# A minibinder on a phage head completion protein

The starting design was a 65-residue minibinder with three strands and a helix, modelled against a phage head completion protein from Eubacteriales.

Target sequence: MRLRNLKAYTLYKAKYVLDDERNQVLDGYEEIAHIYADIQPCKGEVKVQLYGKEITKYLTVYMNIQEGVEEGLYIEANGKYYEIQAIEKWQTHMRFDIKVVV

Starting binder sequence: GEEYDEDGEYLLIIEDDKTGEHLKSESIIGADLDKEGEKIVKEVQKDHKDIDVFALQLLTEEELQ

The binder's third strand lay along the target's N-terminus, where V53, A55 and Q57 made backbone hydrogen bonds to target R2 and R4. Its first two strands met target Y62, T92, H93 and R95, and the loop between them reached target E45, V46 and W90.

All structures and binding effects here are computational predictions, with no experimental measurement behind them. Each variant added several binder mutations to the incumbent, the best design up to that point.

## K18R+V53S+E63W

K18R+V53S+E63W ranked far lower than the start and gave no reliable pose. Binder K18 had rested against target E45, and V53 against target M1. Serine is small and favors strands less than valine, so it may have loosened the edge strand, but the other mutations could have shared the blame.

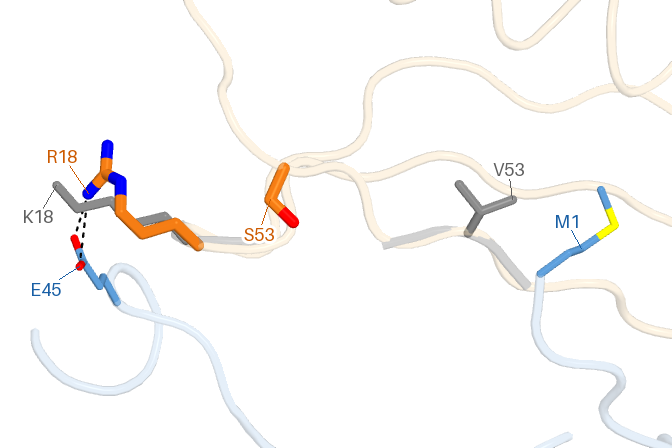
K18R and V53S near target M1 and E45, with old side chains in gray, new ones in orange and target residues in blue. Throughout, dashed lines are the polar contacts of just the one model drawn; a bond that most other predictions lack is treated as absent in the text.

## E3R+E15A+K18R

Computed binding went down sharply with E3R+E15A+K18R. Binder E15 had formed a salt bridge with target R95 and both hydrogen-bonded to and leaned on target Y62; alanine did none of this. The new R18 paired with target E45, apparently without making up the loss, while position 3 still only grazed target L3.

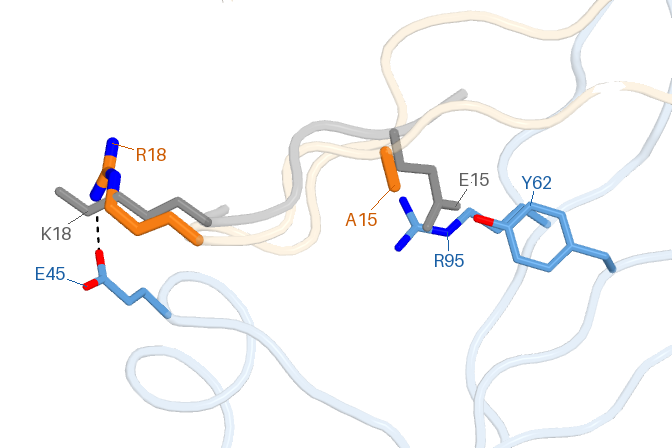
K18R and E15A with target E45, Y62 and R95.

## L11V+K24E+G37S

L11V+K24E+G37S was predicted to bind better and became the incumbent. On the binder's first strand, V11 kept leucine's contact with target T92 but gave up H93. In the helix, S37 touched target M1, which glycine had not, while position 24 stayed clear of the target. Valine's preference for strands and a stiffer helix may both have contributed, though neither was tested alone.

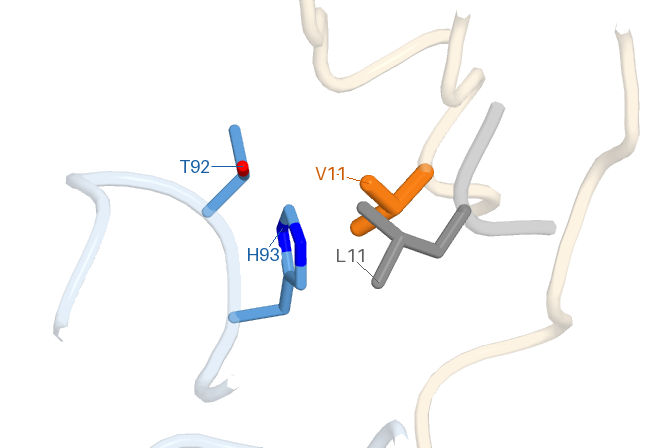
L11V beside target T92 and H93.

## G1S+G20D+H22A

G1S+G20D+H22A was expected to hurt badly, and the binder found no dependable placement. In the loop after the first strand, G20 had offered a backbone hydrogen bond to target R95, and H22 had lain against target W90. Aspartate may have restricted a turn that needed glycine, and alanine offered no ring to meet the tryptophan. Position 1 had made no lasting contact.

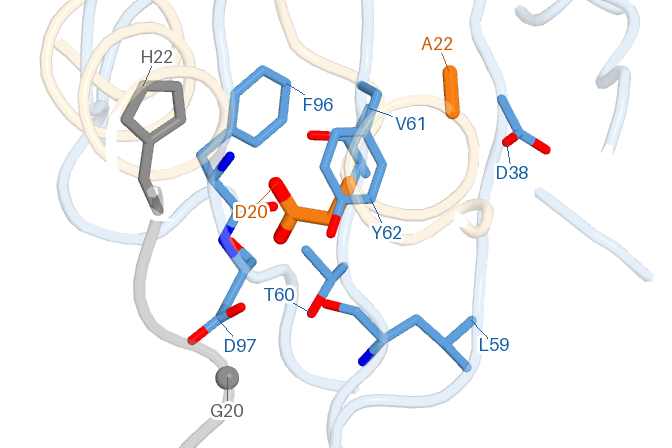
G20D and H22A laid onto the earlier pose, near target residues including D38, Y62 and F96.

## Y4F+E26Q+S27I

Computed binding went up with Y4F+E26Q+S27I, and all three were carried forward. Binder F4 kept contact with the hydrophobic target L3 but left M1, while second-strand positions 26 and 27 still only brushed target T92.

Elsewhere, binder Q57 gained contact with target N5 and a hydrogen bond to the backbone of target L6, and binder L56 reached target M63, although T19 lost its backbone bonds to target E45 and V46. A better-seated third strand may explain the gain, but no single mutation could be credited.

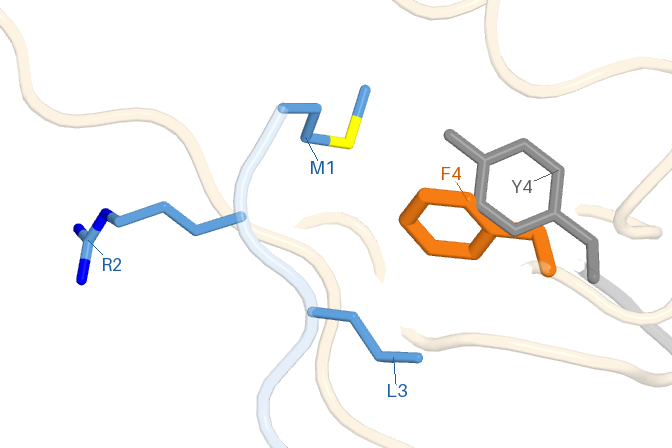
Y4F beside target M1, R2 and L3.

## L12W+I13A+I27Q

L12W+I13A+I27Q ranked far lower, with no credible complex. The first-strand residues L12 and I13 had covered target M1 and H93, respectively. Tryptophan may have been too bulky for the first site and alanine too small for the second. Position 27 had been peripheral.

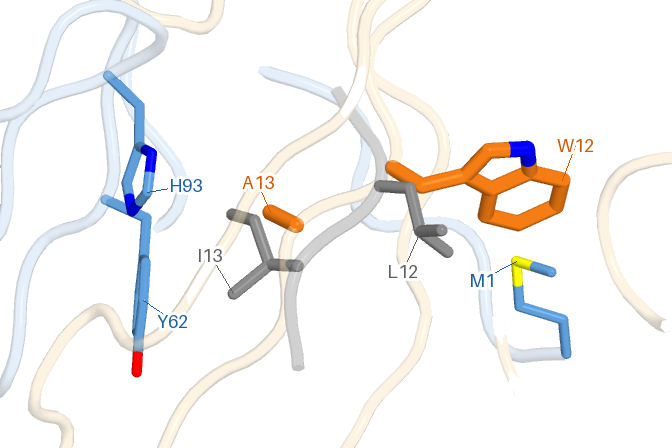
I13A and L12W laid onto the earlier pose, with target M1, Y62 and H93.

## E2D+D52E+L58E

E2D+D52E+L58E left predicted binding about level and was not adopted. Binder D2 kept contact with target R2 and added a hydrogen bond to the backbone of target L3. At the start of the third strand, E52 traded a salt bridge with target R2 for bridges with R4 and K43, and loop residue E58 hydrogen-bonded to target N64 where leucine had simply rested. The basic patch seemed to accept either acid at position 52.

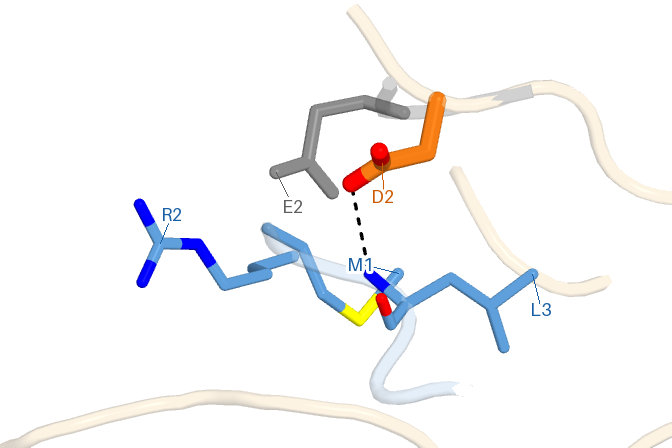
E2D beside target M1, R2 and L3.

## F54Y+Q57E+E63P

F54Y+Q57E+E63P was predicted to bind much worse. Binder Y54 stayed against target R2 and R4 and hydrogen-bonded to K43, but left Y62, and binder D52 lost its bridge to target R2. E57 preserved all of glutamine's contacts, while P63 gave up a marginal one with target Y36. These modest shifts did not fully explain so large a drop.

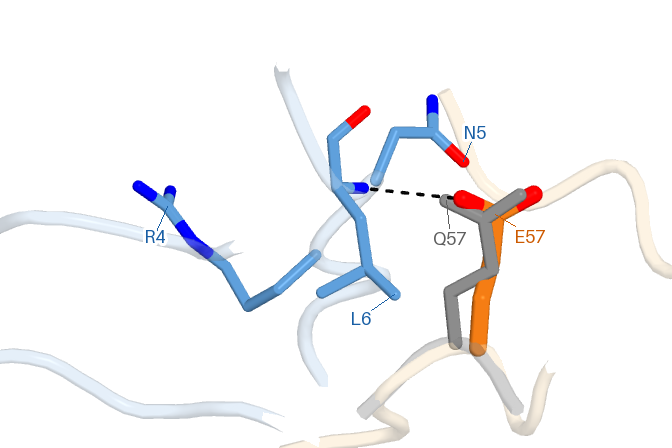
Q57E alongside target R4, N5 and L6.

## I13T+D52L+F54I

With I13T+D52L+F54I, computed binding went down steeply and no trustworthy pose emerged. The binder lost the acid that had paired with target R2, the ring that had spanned target R2, R4 and Y62, and some of the nonpolar bulk facing target H93. Any of these losses could have mattered.

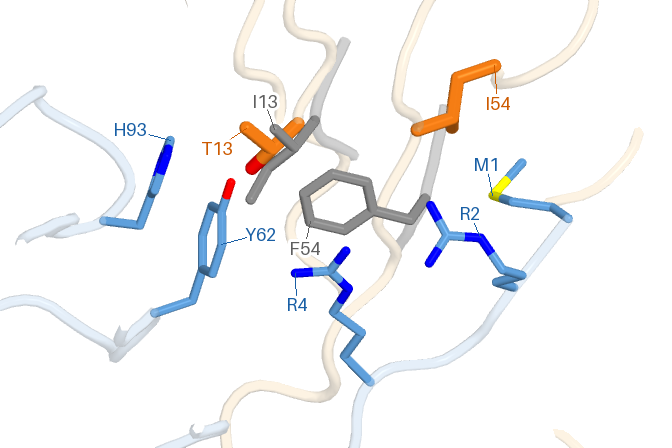
F54I and I13T laid onto the earlier pose, with target M1, R2, R4, Y62 and H93.

## E15K+F54M+L59F

E15K+F54M+L59F was inferior by the score. Binder K15 still hydrogen-bonded to target Y62, but lost the bridge to target R95 and put a positive charge near target R2. M54 and F59 kept their predecessors' partners, although binder Q57 drew away from target N5 and L6. Charge reversal beside arginines was a plausible cause.

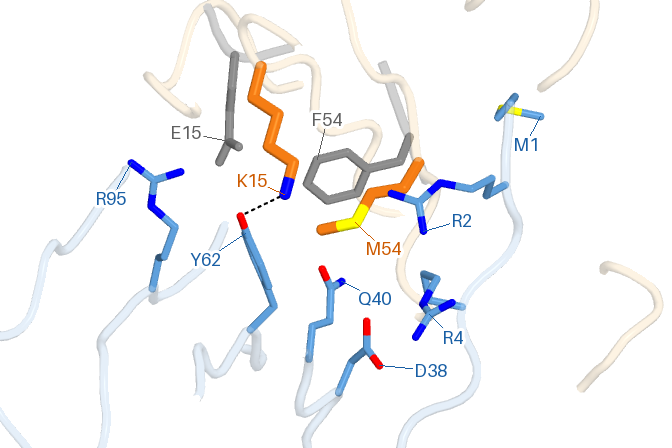
F54M and E15K among target R2, R4, Y62 and R95.

## S25I+Q26M+F54D

S25I+Q26M+F54D ranked far below the incumbent and could not be placed reliably. On the second strand, isoleucine removed the hydroxyl with which S25 could hydrogen-bond to target T92; position 26 had scarcely met the target. D54 might seem suited to target R2 and R4, but arginines also stack against aromatic rings, and a short acid probably could not replace that broad surface.

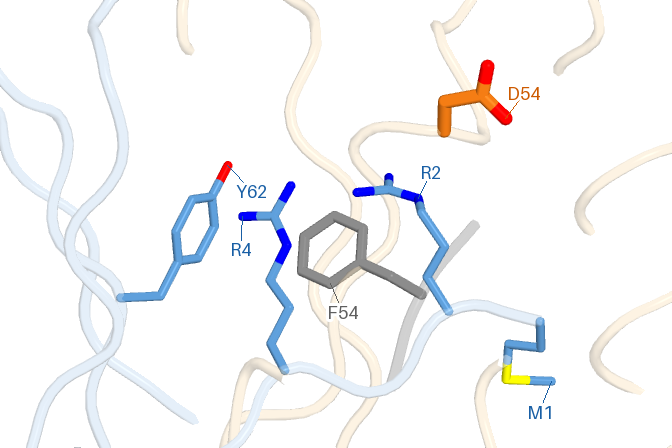
F54D laid onto the earlier pose, with target M1, R2, R4 and Y62.

## H22N+Q57F+Q65T

H22N+Q57F+Q65T was expected to hurt considerably. Binder F57 lost glutamine's backbone pairing with target R4 and its contacts with N5 and L6, keeping only a backbone bond to N64. N22 still met target W90, and position 65 remained free. The bulky ring may have pried the end of the third strand away from the target.

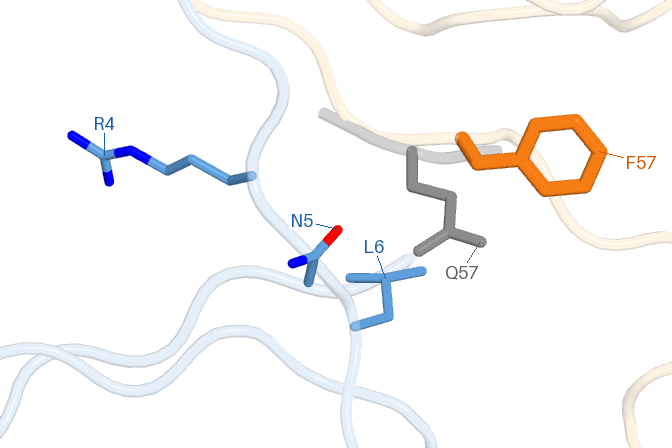
Q57F beside target R4, N5 and L6.

## E3L+V11Q+F54D

E3L+V11Q+F54D was far inferior by the score and yielded no convincing pose. Binder E3 had been marginal, but V11 had sat against target T92, where glutamine brought a longer, polar chain. This second steep fall with F54D, among different companions, strengthened the inference that charge could not substitute for the ring.

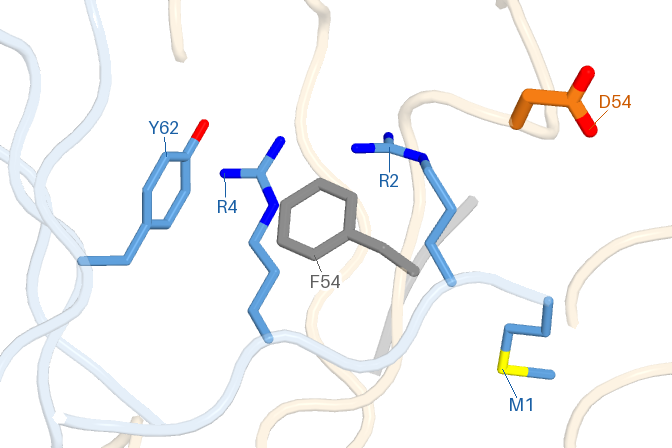
F54D superimposed on the earlier pose, near target M1, R2, R4 and Y62.

## L12I+F54I+A55E

Computed binding went down with L12I+F54I+A55E. Binder I12 lost target M1, and I54 kept target Y62 but neither arginine. E55 lost alanine's backbone hydrogen bonds to target R2 and R4, and binder Q57 also unpaired from R4. The third strand appeared to have come partly unzipped, which new contacts between the binder's loop and target E45 did not offset.

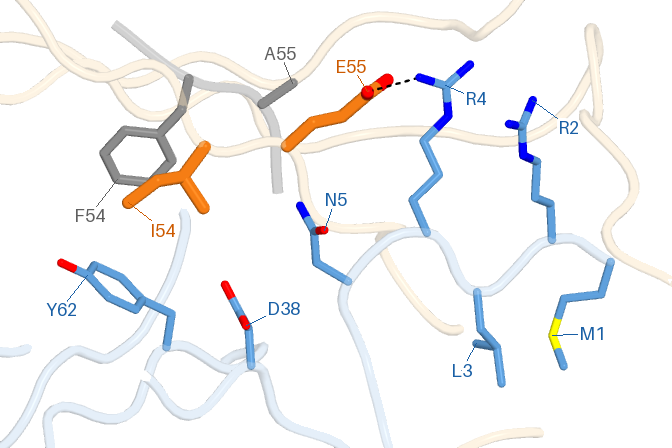
F54I and A55E near target residues including R2, R4 and Y62.

## E2M+F4Y+S25A

E2M+F4Y+S25A was predicted to bind far worse, and its pose shifted. Binder M2 left target R2, the restored Y4 still met target L3, and A25 lost serine's hydrogen bond and packing with target T92. Binder Q57 again unpaired from target R4. Since tyrosine had sat at position 4 in earlier incumbents, the missing serine hydroxyl was a plausible contributor.

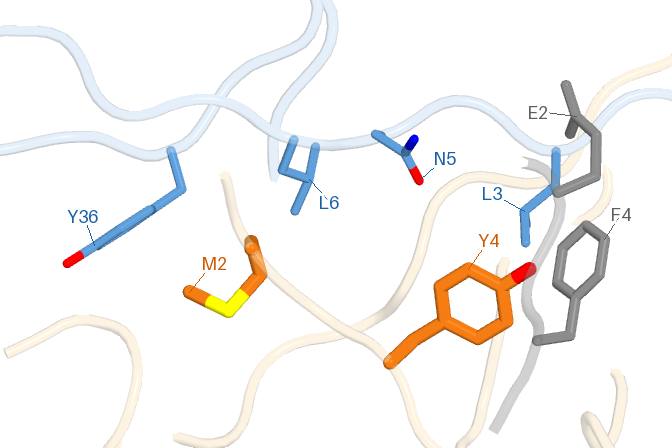
F4Y and E2M, with the old binder laid onto the new pose, near target L3, N5, L6 and Y36.

## E2Y+L12Y+I13L

E2Y+L12Y+I13L ranked about the same as the incumbent, which was retained. Binder Y2 lost target R2, but Y12 and L13 kept target M1 and H93, respectively. Binder T19 regained backbone bonds to target E45 and V46, while Q57 lost its pairing with target R4. Position 2 thus seemed dispensable, and positions 12 and 13 tolerant of some large, mostly nonpolar replacements.

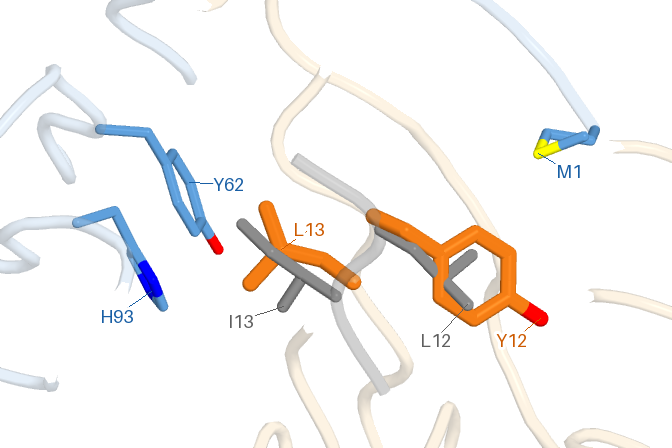
I13L and L12Y with target M1, Y62 and H93.

## E15R+I27L+E63D

E15R+I27L+E63D ranked lower. Binder R15 hydrogen-bonded to target Q40 and Y62, but gave up the bridge to R95 and sat close to the like charges of target R2 and K43. Positions 27 and 63 were marginal before and after. Together with the alanine and lysine variants, this suggested that the site favored a negative charge.

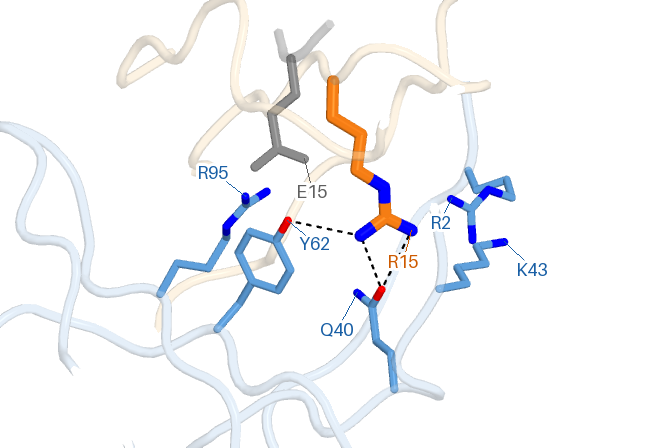
E15R among target R2, Q40, K43, Y62 and R95.

## The final design

The best design carried Y4F+L11V+K24E+E26Q+S27I+G37S. It ranked higher than the start, and its interface was predicted with confidence.

Final binder sequence: GEEFDEDGEYVLIIEDDKTGEHLESQIIIGADLDKESEKIVKEVQKDHKDIDVFALQLLTEEELQ

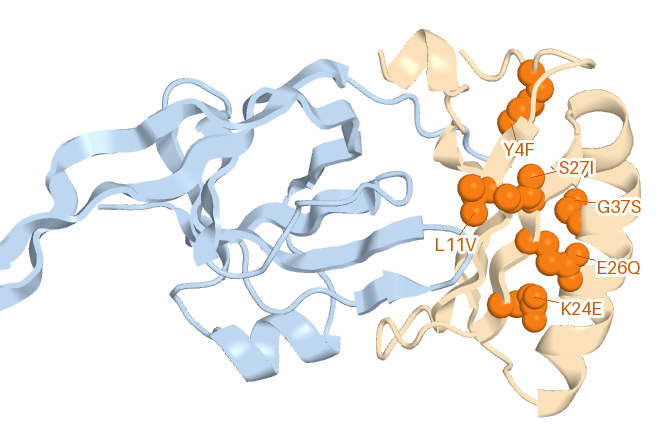
The final complex, with the target in pale blue, the binder in pale orange and side chains that differ from the start as orange spheres.

## What the target wants

The predictions favor a binder strand paired with the target's N-terminus, with A55 and Q57 bonding to the backbone of target R2 and R4. Phenylalanine at binder position 54 covers those arginines and target Y62; every variant replacing it ranked lower, though always with other mutations present. Binder L56, L59 and L64 extend the nonpolar contact over target L6 and Y36.

The target's basic surface favors glutamate at binder position 15, opposite target R95, and either acid at 52. The modelled interface also favors sizeable nonpolar side chains at 12 and 13 against target M1 and H93, with F4 on target L3, V11 and S25 on target T92, G20 by target R95 and H22 on target W90.

The predictions argue against a positive charge at binder position 15, an acid at 54, shrinking 13, losing the hydroxyl at 25, and changes that disturb the strand pairing, as seen in the variants with glutamate at 55 or phenylalanine at 57.